Engineer: The target is the cation tolerance protein CutA from Leptospirillum. Where does the starting nanobody sit on it?

Target sequence: MSVSLLLFSHPDVQAAEHLVRTLVEDRVIACGHLFPAGVSIYSWEGKTVRDQEVNVLVKLSRAACPVAMERIRAAHPYRVPEILSWSVEEGNPDYLEWVLSSSLLLRNEKESR

Starting nanobody: QVQLQESGGGLVQPGGSLRLSCIASGRTSDLYVMGWFRQVPGKERTFVSGIILSNDITYYVNSVKGRFTISRDRAKNTVYLQMNSLKPEDTAVYYCAARSLDGSEQYWGQGTQVTVSS

Analyst: Mainly along a loop near the target's C-terminus, where L104, L105 and L106 form a hydrophobic run followed by R107, N108 and E109. It also reaches target M1 and the helix residues D26, A63 and V67. All complexes here are modeled, so the binding outcomes drawn from them are predictions, not measurements.

Engineer: Call the best design so far the baseline. What happens with the binder mutations Y32R in CDR1 and Y59L in CDR2?

Analyst: The pair is predicted to impair binding. Binder Y32 rests on target V67, while binder Y59 touches target M1, A63 and L104 and hydrogen-bonds to the L104 backbone. Leucine's side chain cannot make that bond, but the variant has no reliable pose, so its contacts are unknown.

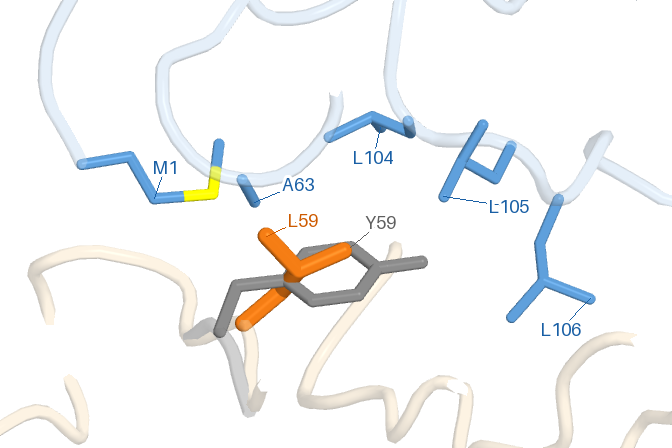
Y59L is laid onto the earlier pose, with the old side chain gray, the new one orange, and target M1, A63 and L104 to L106 blue. Each close-up shows one of several predicted models, with close polar atoms joined by dashes; only those that persist from model to model count as bonds in the text.

Engineer: And Y59L with R99D in CDR3?

Analyst: That is predicted to impair binding severely. Binder R99 hydrogen-bonds to the backbones of target D26 and L105 and lies against target R107 despite their like charge. No dependable pose emerges, but aspartate is probably too short to bridge those backbones and may repel D26.

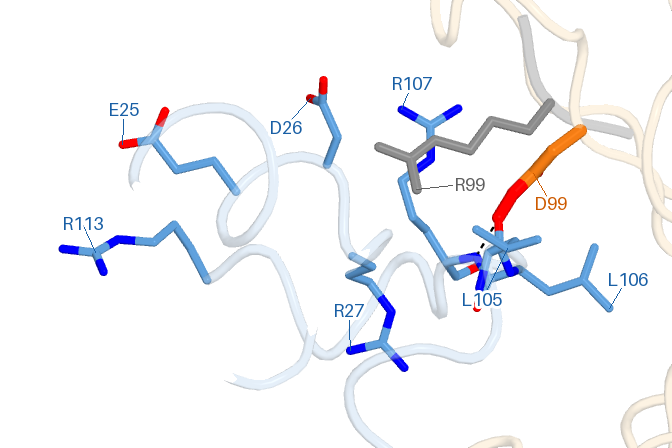
R99D is shown with target residues including D26, L105 and R107.

Engineer: What about L101I and Q106D, both in CDR3?

Analyst: Predicted binding is greatly impaired. Binder L101 only grazes target R71, whereas binder Q106 lies along target L106 and R107 and hydrogen-bonds to the R107 backbone. The shorter aspartate may miss that bond, though the variant cannot be placed with confidence.

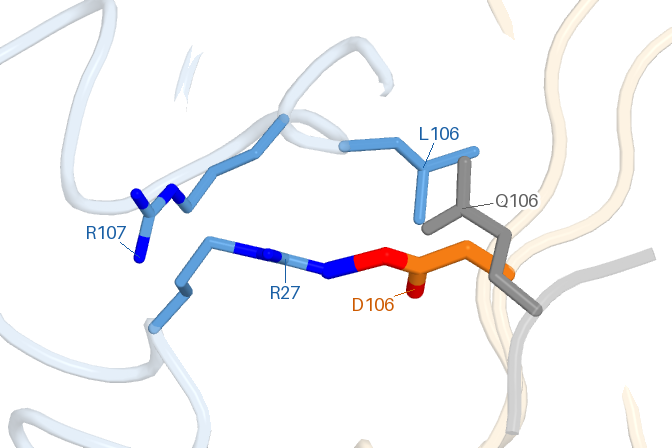
Q106D appears with target R27, L106 and R107.

Engineer: Suppose the CDR3 mutations are S104T and Q106Y.

Analyst: They are predicted to impair binding. Binder S104 has no stable contact to lose, which casts suspicion on position 106, where a rigid ring may not reproduce glutamine's backbone bond. The new arrangement is uncertain.

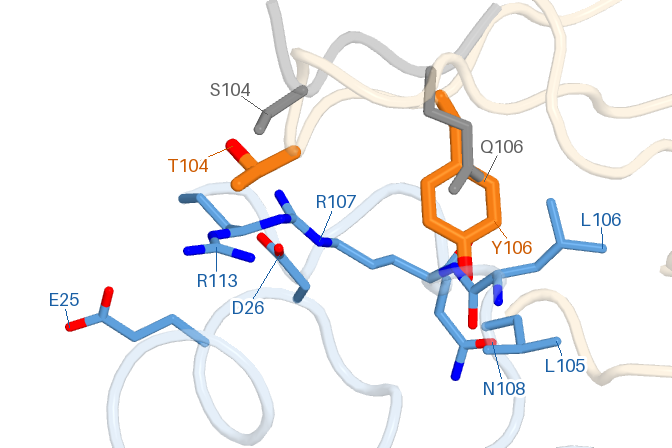
Q106Y and S104T are laid onto the earlier pose near target D26, L106 and R107.

Engineer: How do V33L in CDR1 and I52A in CDR2 fare?

Analyst: The prediction is impaired binding. Binder V33 and I52 both meet target L105, and V33 also meets target L106. Enlarging one and trimming the other plausibly spoils a close hydrophobic fit, but there is no trustworthy pose to confirm it.

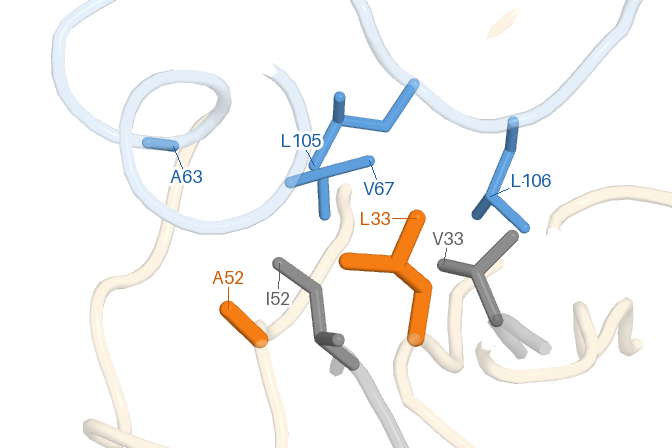
V33L and I52A are drawn with target A63, V67, L105 and L106.

Engineer: What comes of Y32I with Q106N?

Analyst: This variant is predicted to impair binding. It removes the ring beside target V67 and shortens the amide side chain that reaches the target R107 backbone. Its placement is unresolved, and either change could be responsible.

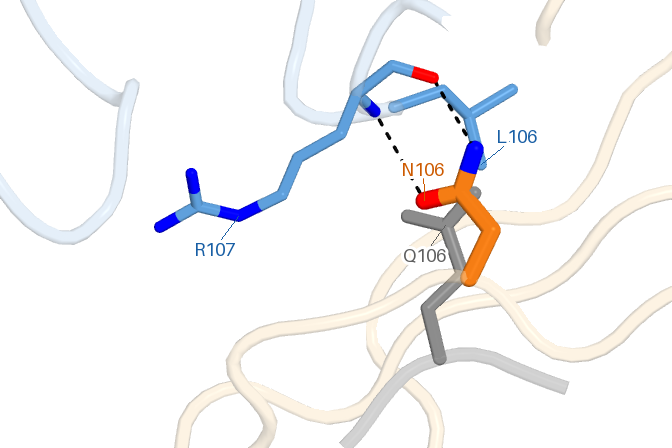
Q106N is shown beside target L106 and R107.

Engineer: And L101P with E105Y in CDR3?

Analyst: Together they are predicted to impair binding sharply. Binder L101 hardly meets the target and binder E105 has no lasting contact, so the old contacts do not explain it, and the new ones are unknown. Proline restricts the backbone and might distort CDR3.

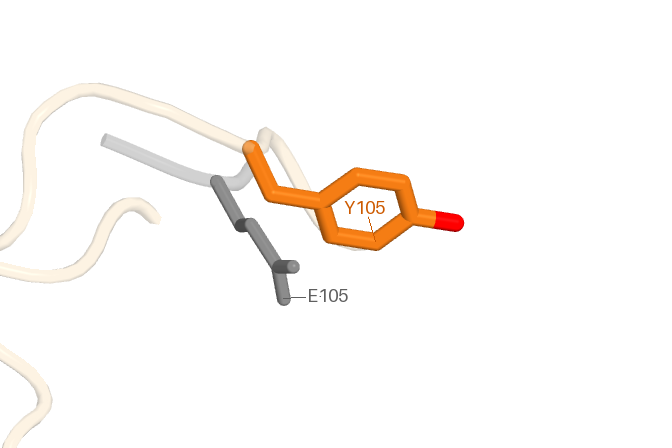
E105Y is laid onto the earlier pose, with no target residue near enough to draw.

Engineer: What do Y32E and V33S do in CDR1?

Analyst: They are expected to impair binding. The original side chains cover target V67, L105 and L106, all hydrophobic. A carboxylate and a small hydroxyl group probably suit that surface poorly, although no firm pose shows where they go.

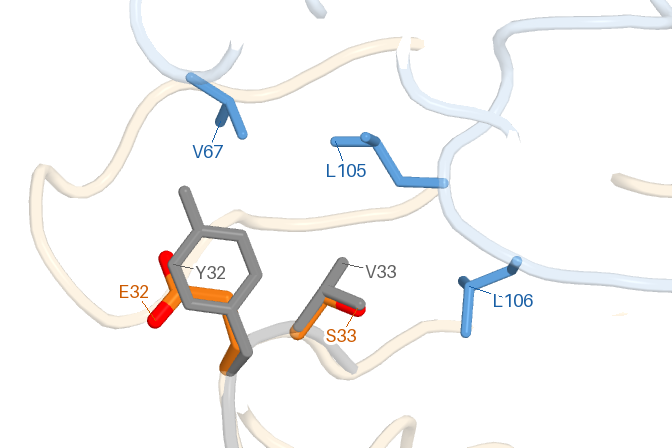
Y32E and V33S are overlaid on the earlier pose with target V67, L105 and L106.

Engineer: How about A98M and R99I in CDR3?

Analyst: A large impairment of binding is predicted. Isoleucine's side chain cannot replace arginine's hydrogen bonds, and methionine may crowd target L106, which binder A98 just brushes. Both are inferences, since the complex is poorly defined.

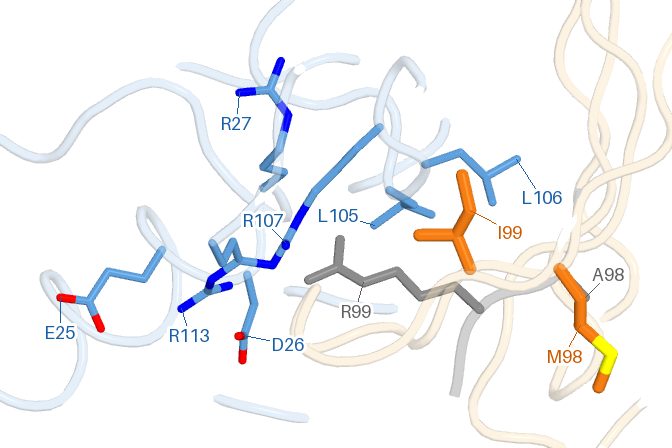
R99I and A98M are laid onto the earlier pose near target D26 and L105 to R107.

Engineer: What about S54G in CDR2 with S104Y in CDR3?

Analyst: This pair is predicted to improve binding. Binder position 54 has no stable contact before or after. The new Y104 reaches target D26 and R71 and hydrogen-bonds to R71, where serine made no steady contact. That added reach is the likelier cause, though the mutations are not separated. Both enter the baseline, its first change.

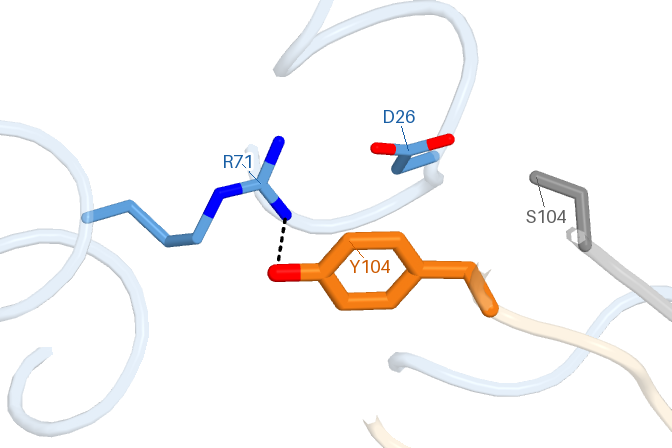
S104Y is shown with target D26 and R71.

Engineer: On that baseline, what do I57V in CDR2 and R99Y do?

Analyst: They are predicted to impair binding. Binder V57 loses isoleucine's faint touch on target A63 and P66. Binder Y99 settles against target V67 and L105, giving up arginine's backbone bonds and the salt bridge it makes to target D26 in this baseline.

The pose shifts too. Binder Y32 gains a bond to the target A63 backbone and contact with L105, while binder I52 moves from L105 to A63. Binder Y59 loses its backbone bond and Y104 leaves target D26. This suggests that R99 holds the nanobody in register.

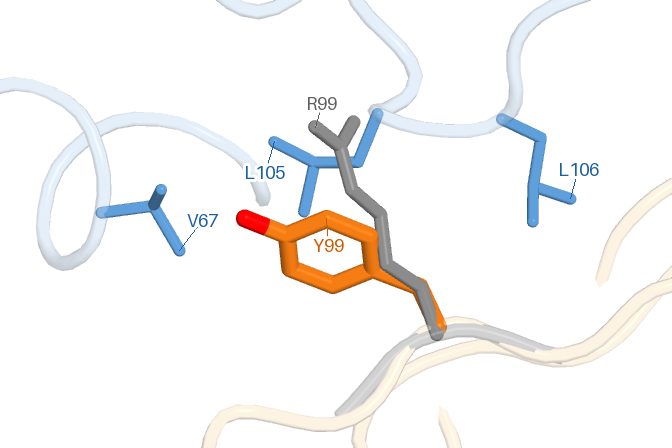
R99Y appears with target V67, L105 and L106, with the old binder laid onto the new pose.

Engineer: And A97T with R99P in CDR3?

Analyst: Binding is predicted to be heavily impaired. Binder A97 only skims target L106. Proline can supply neither the hydrogen bonds nor the salt bridge of R99 and may bend the loop, though no credible pose is available.

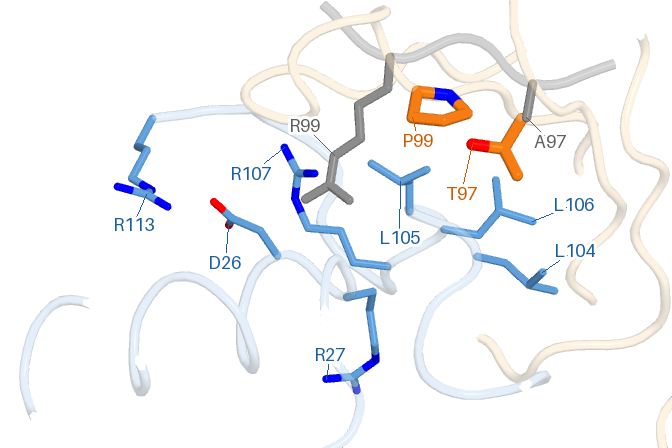
R99P and A97T are shown with target residues including D26 and L104 to R107.

Engineer: What follows from G35N in CDR1 and I52K?

Analyst: These are predicted to impair binding greatly. Binder G35 lies just within reach of target L106, perhaps leaving little room for a side chain, and lysine brings a charge where binder I52 meets target L105. The variant's own contacts cannot be assigned.

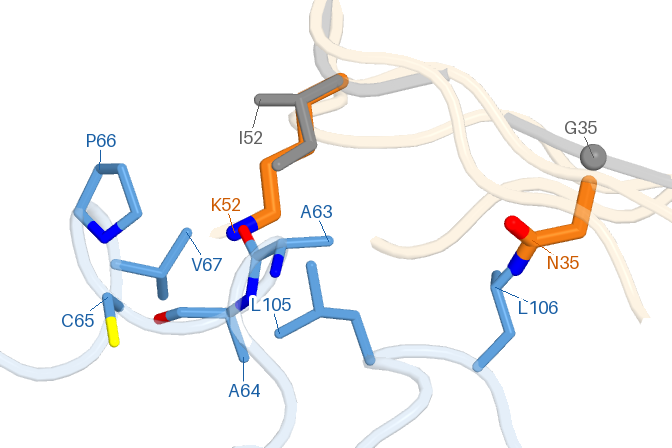
I52K and G35N are laid onto the earlier pose near target A63 to V67, L105 and L106.

Engineer: How does R99Q with Y104D compare?

Analyst: It is predicted to impair binding substantially. Glutamine lacks the charge that pairs binder R99 with target D26, and aspartate puts an acid where binder Y104 lies against that same acidic residue. Unfavorable electrostatics is plausible, but the pose is undetermined.

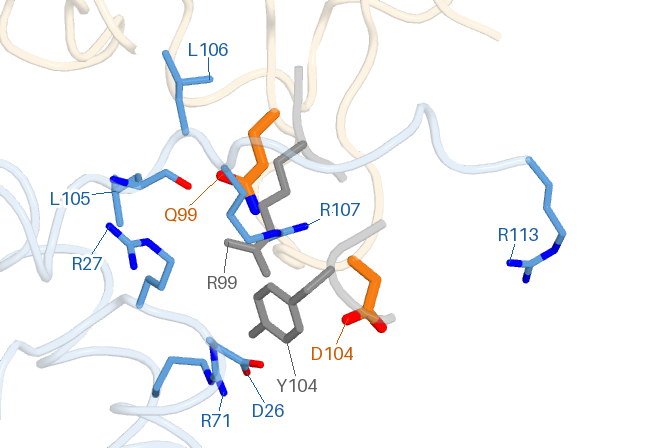
R99Q and Y104D are drawn with target residues including D26, R71 and R107.

Engineer: What about Y32I with Y104N?

Analyst: Impaired binding is the prediction. Binder I32 keeps only a light touch on target V67. Binder N104 leaves target D26 and R71 and hydrogen-bonds to target R107 instead, which apparently does not repay the lost contacts.

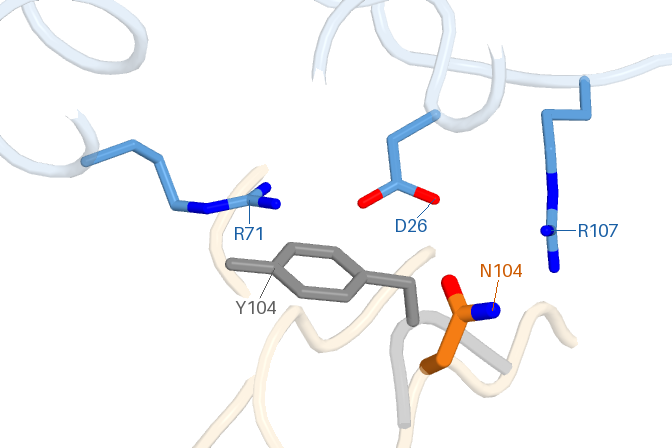
Y104N is shown with target D26, R71 and R107.

Engineer: And Y32L with G103Y in CDR3?

Analyst: That variant is predicted to improve binding. Binder L32 scarcely reaches target V67, but Y103, replacing a glycine with no stable contact, spreads over target D26, V28, V67 and R71. Binder Y104 gives up its contacts with D26 and R71, so the new ring seems to take over that patch and cover more of it. Binder N62 also gains a bond to the target M1 backbone, and binder W108 meets target K110. Neither mutation is tested alone, and both join the baseline.

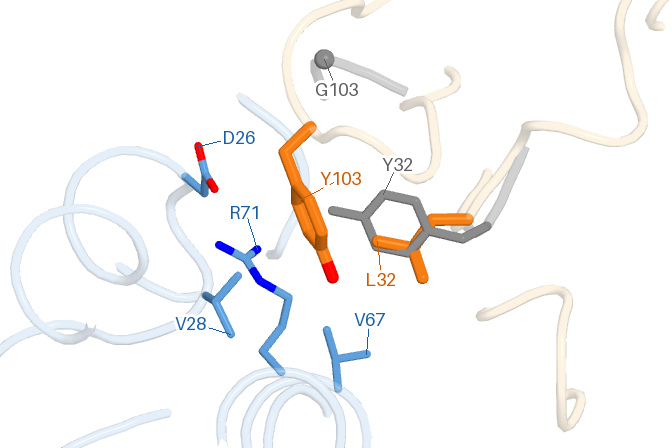
G103Y and Y32L appear with target D26, V28, V67 and R71, with the old binder laid onto the new pose.

Engineer: From there, what do Y104S and E105K do?

Analyst: They are predicted to improve binding greatly. Binder Y104 by now only brushes target R107, and neither the restored serine nor position 105, before or after, has a steady contact. Elsewhere, binder I57 closes onto target A63 and binder N62 loses its bond to target M1. These contacts do not explain so large a gain. Less crowding beside Y103 or the charge reversal might contribute. Both mutations carry forward.

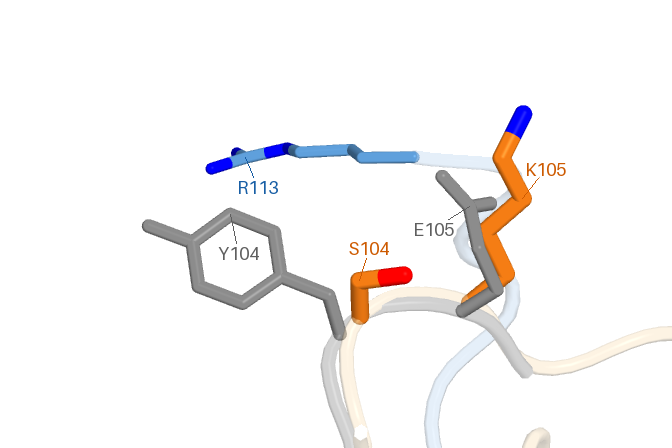
E105K and Y104S are shown with target R113.

Engineer: What happens with G35T and Q106N?

Analyst: The two are predicted to impair binding severely. Threonine adds bulk near target L106, and asparagine may fall short of the target R107 backbone. That reading fits the other variants at both positions, but no reliable pose supports it. The baseline stands.

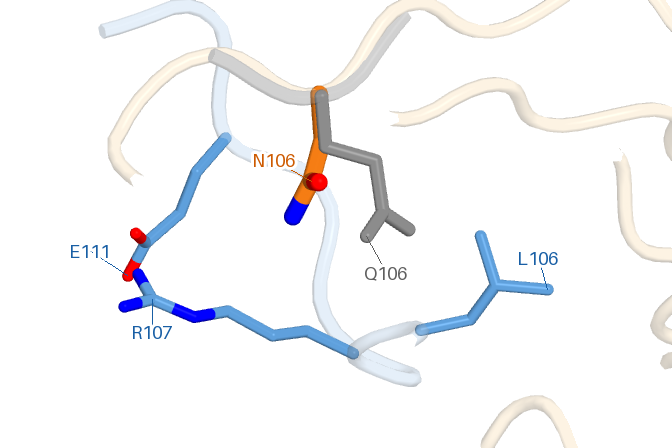
Q106N is laid onto the earlier pose with target L106, R107 and E111.

Engineer: Which design is best overall?

Analyst: The one carrying Y32L, S54G, G103Y and E105K, with position 104 back to serine. These mutations are together predicted to improve binding greatly over the start, and the interface is modeled with confidence.

Final nanobody: QVQLQESGGGLVQPGGSLRLSCIASGRTSDLLVMGWFRQVPGKERTFVSGIILGNDITYYVNSVKGRFTISRDRAKNTVYLQMNSLKPEDTAVYYCAARSLDYSKQYWGQGTQVTVSS

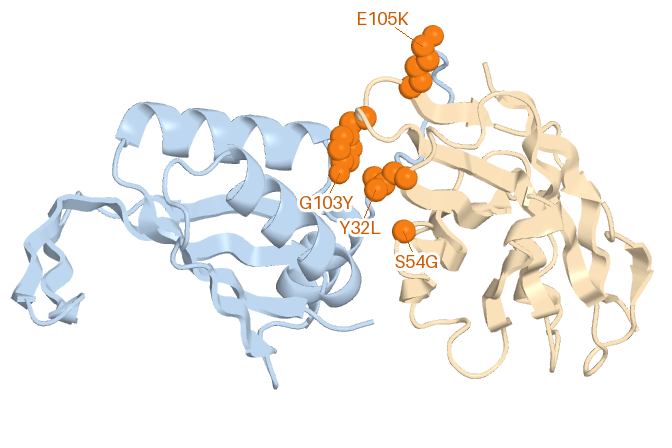
The whole final complex is shown with the target pale blue, the binder pale orange and side chains that differ from the start as orange spheres.

Engineer: So what does this target want from a binder?

Analyst: The predictions favor hydrophobic cover for target L104 to L106, supplied by binder V33, I52 and Y59 and framework F37 and F47. Binder I57 covers target A63 and P66, and framework R45 and W108 meet the loop around target N108, though no variant tests these framework positions.

They also favor side chains that can hydrogen-bond to the target's backbone: binder Y59 to L104, R99 to D26 and L105, and Q106 to R107. A CDR3 tyrosine against target D26 and R71 appears useful, and the best design puts it at 103, followed by serine and lysine. With that ring present, leucine is tolerated at binder position 32.

The predictions argue against replacing binder R99, Q106 or Y59, adding a side chain at G35, putting polar residues at 33 or 52, or introducing proline at 99 or 101. Acids at binder 99 or 106 fare poorly even with target R107 nearby, probably because the backbone bonds matter more than its charge. Every variant carries two mutations, so each of these single-position lessons remains an inference.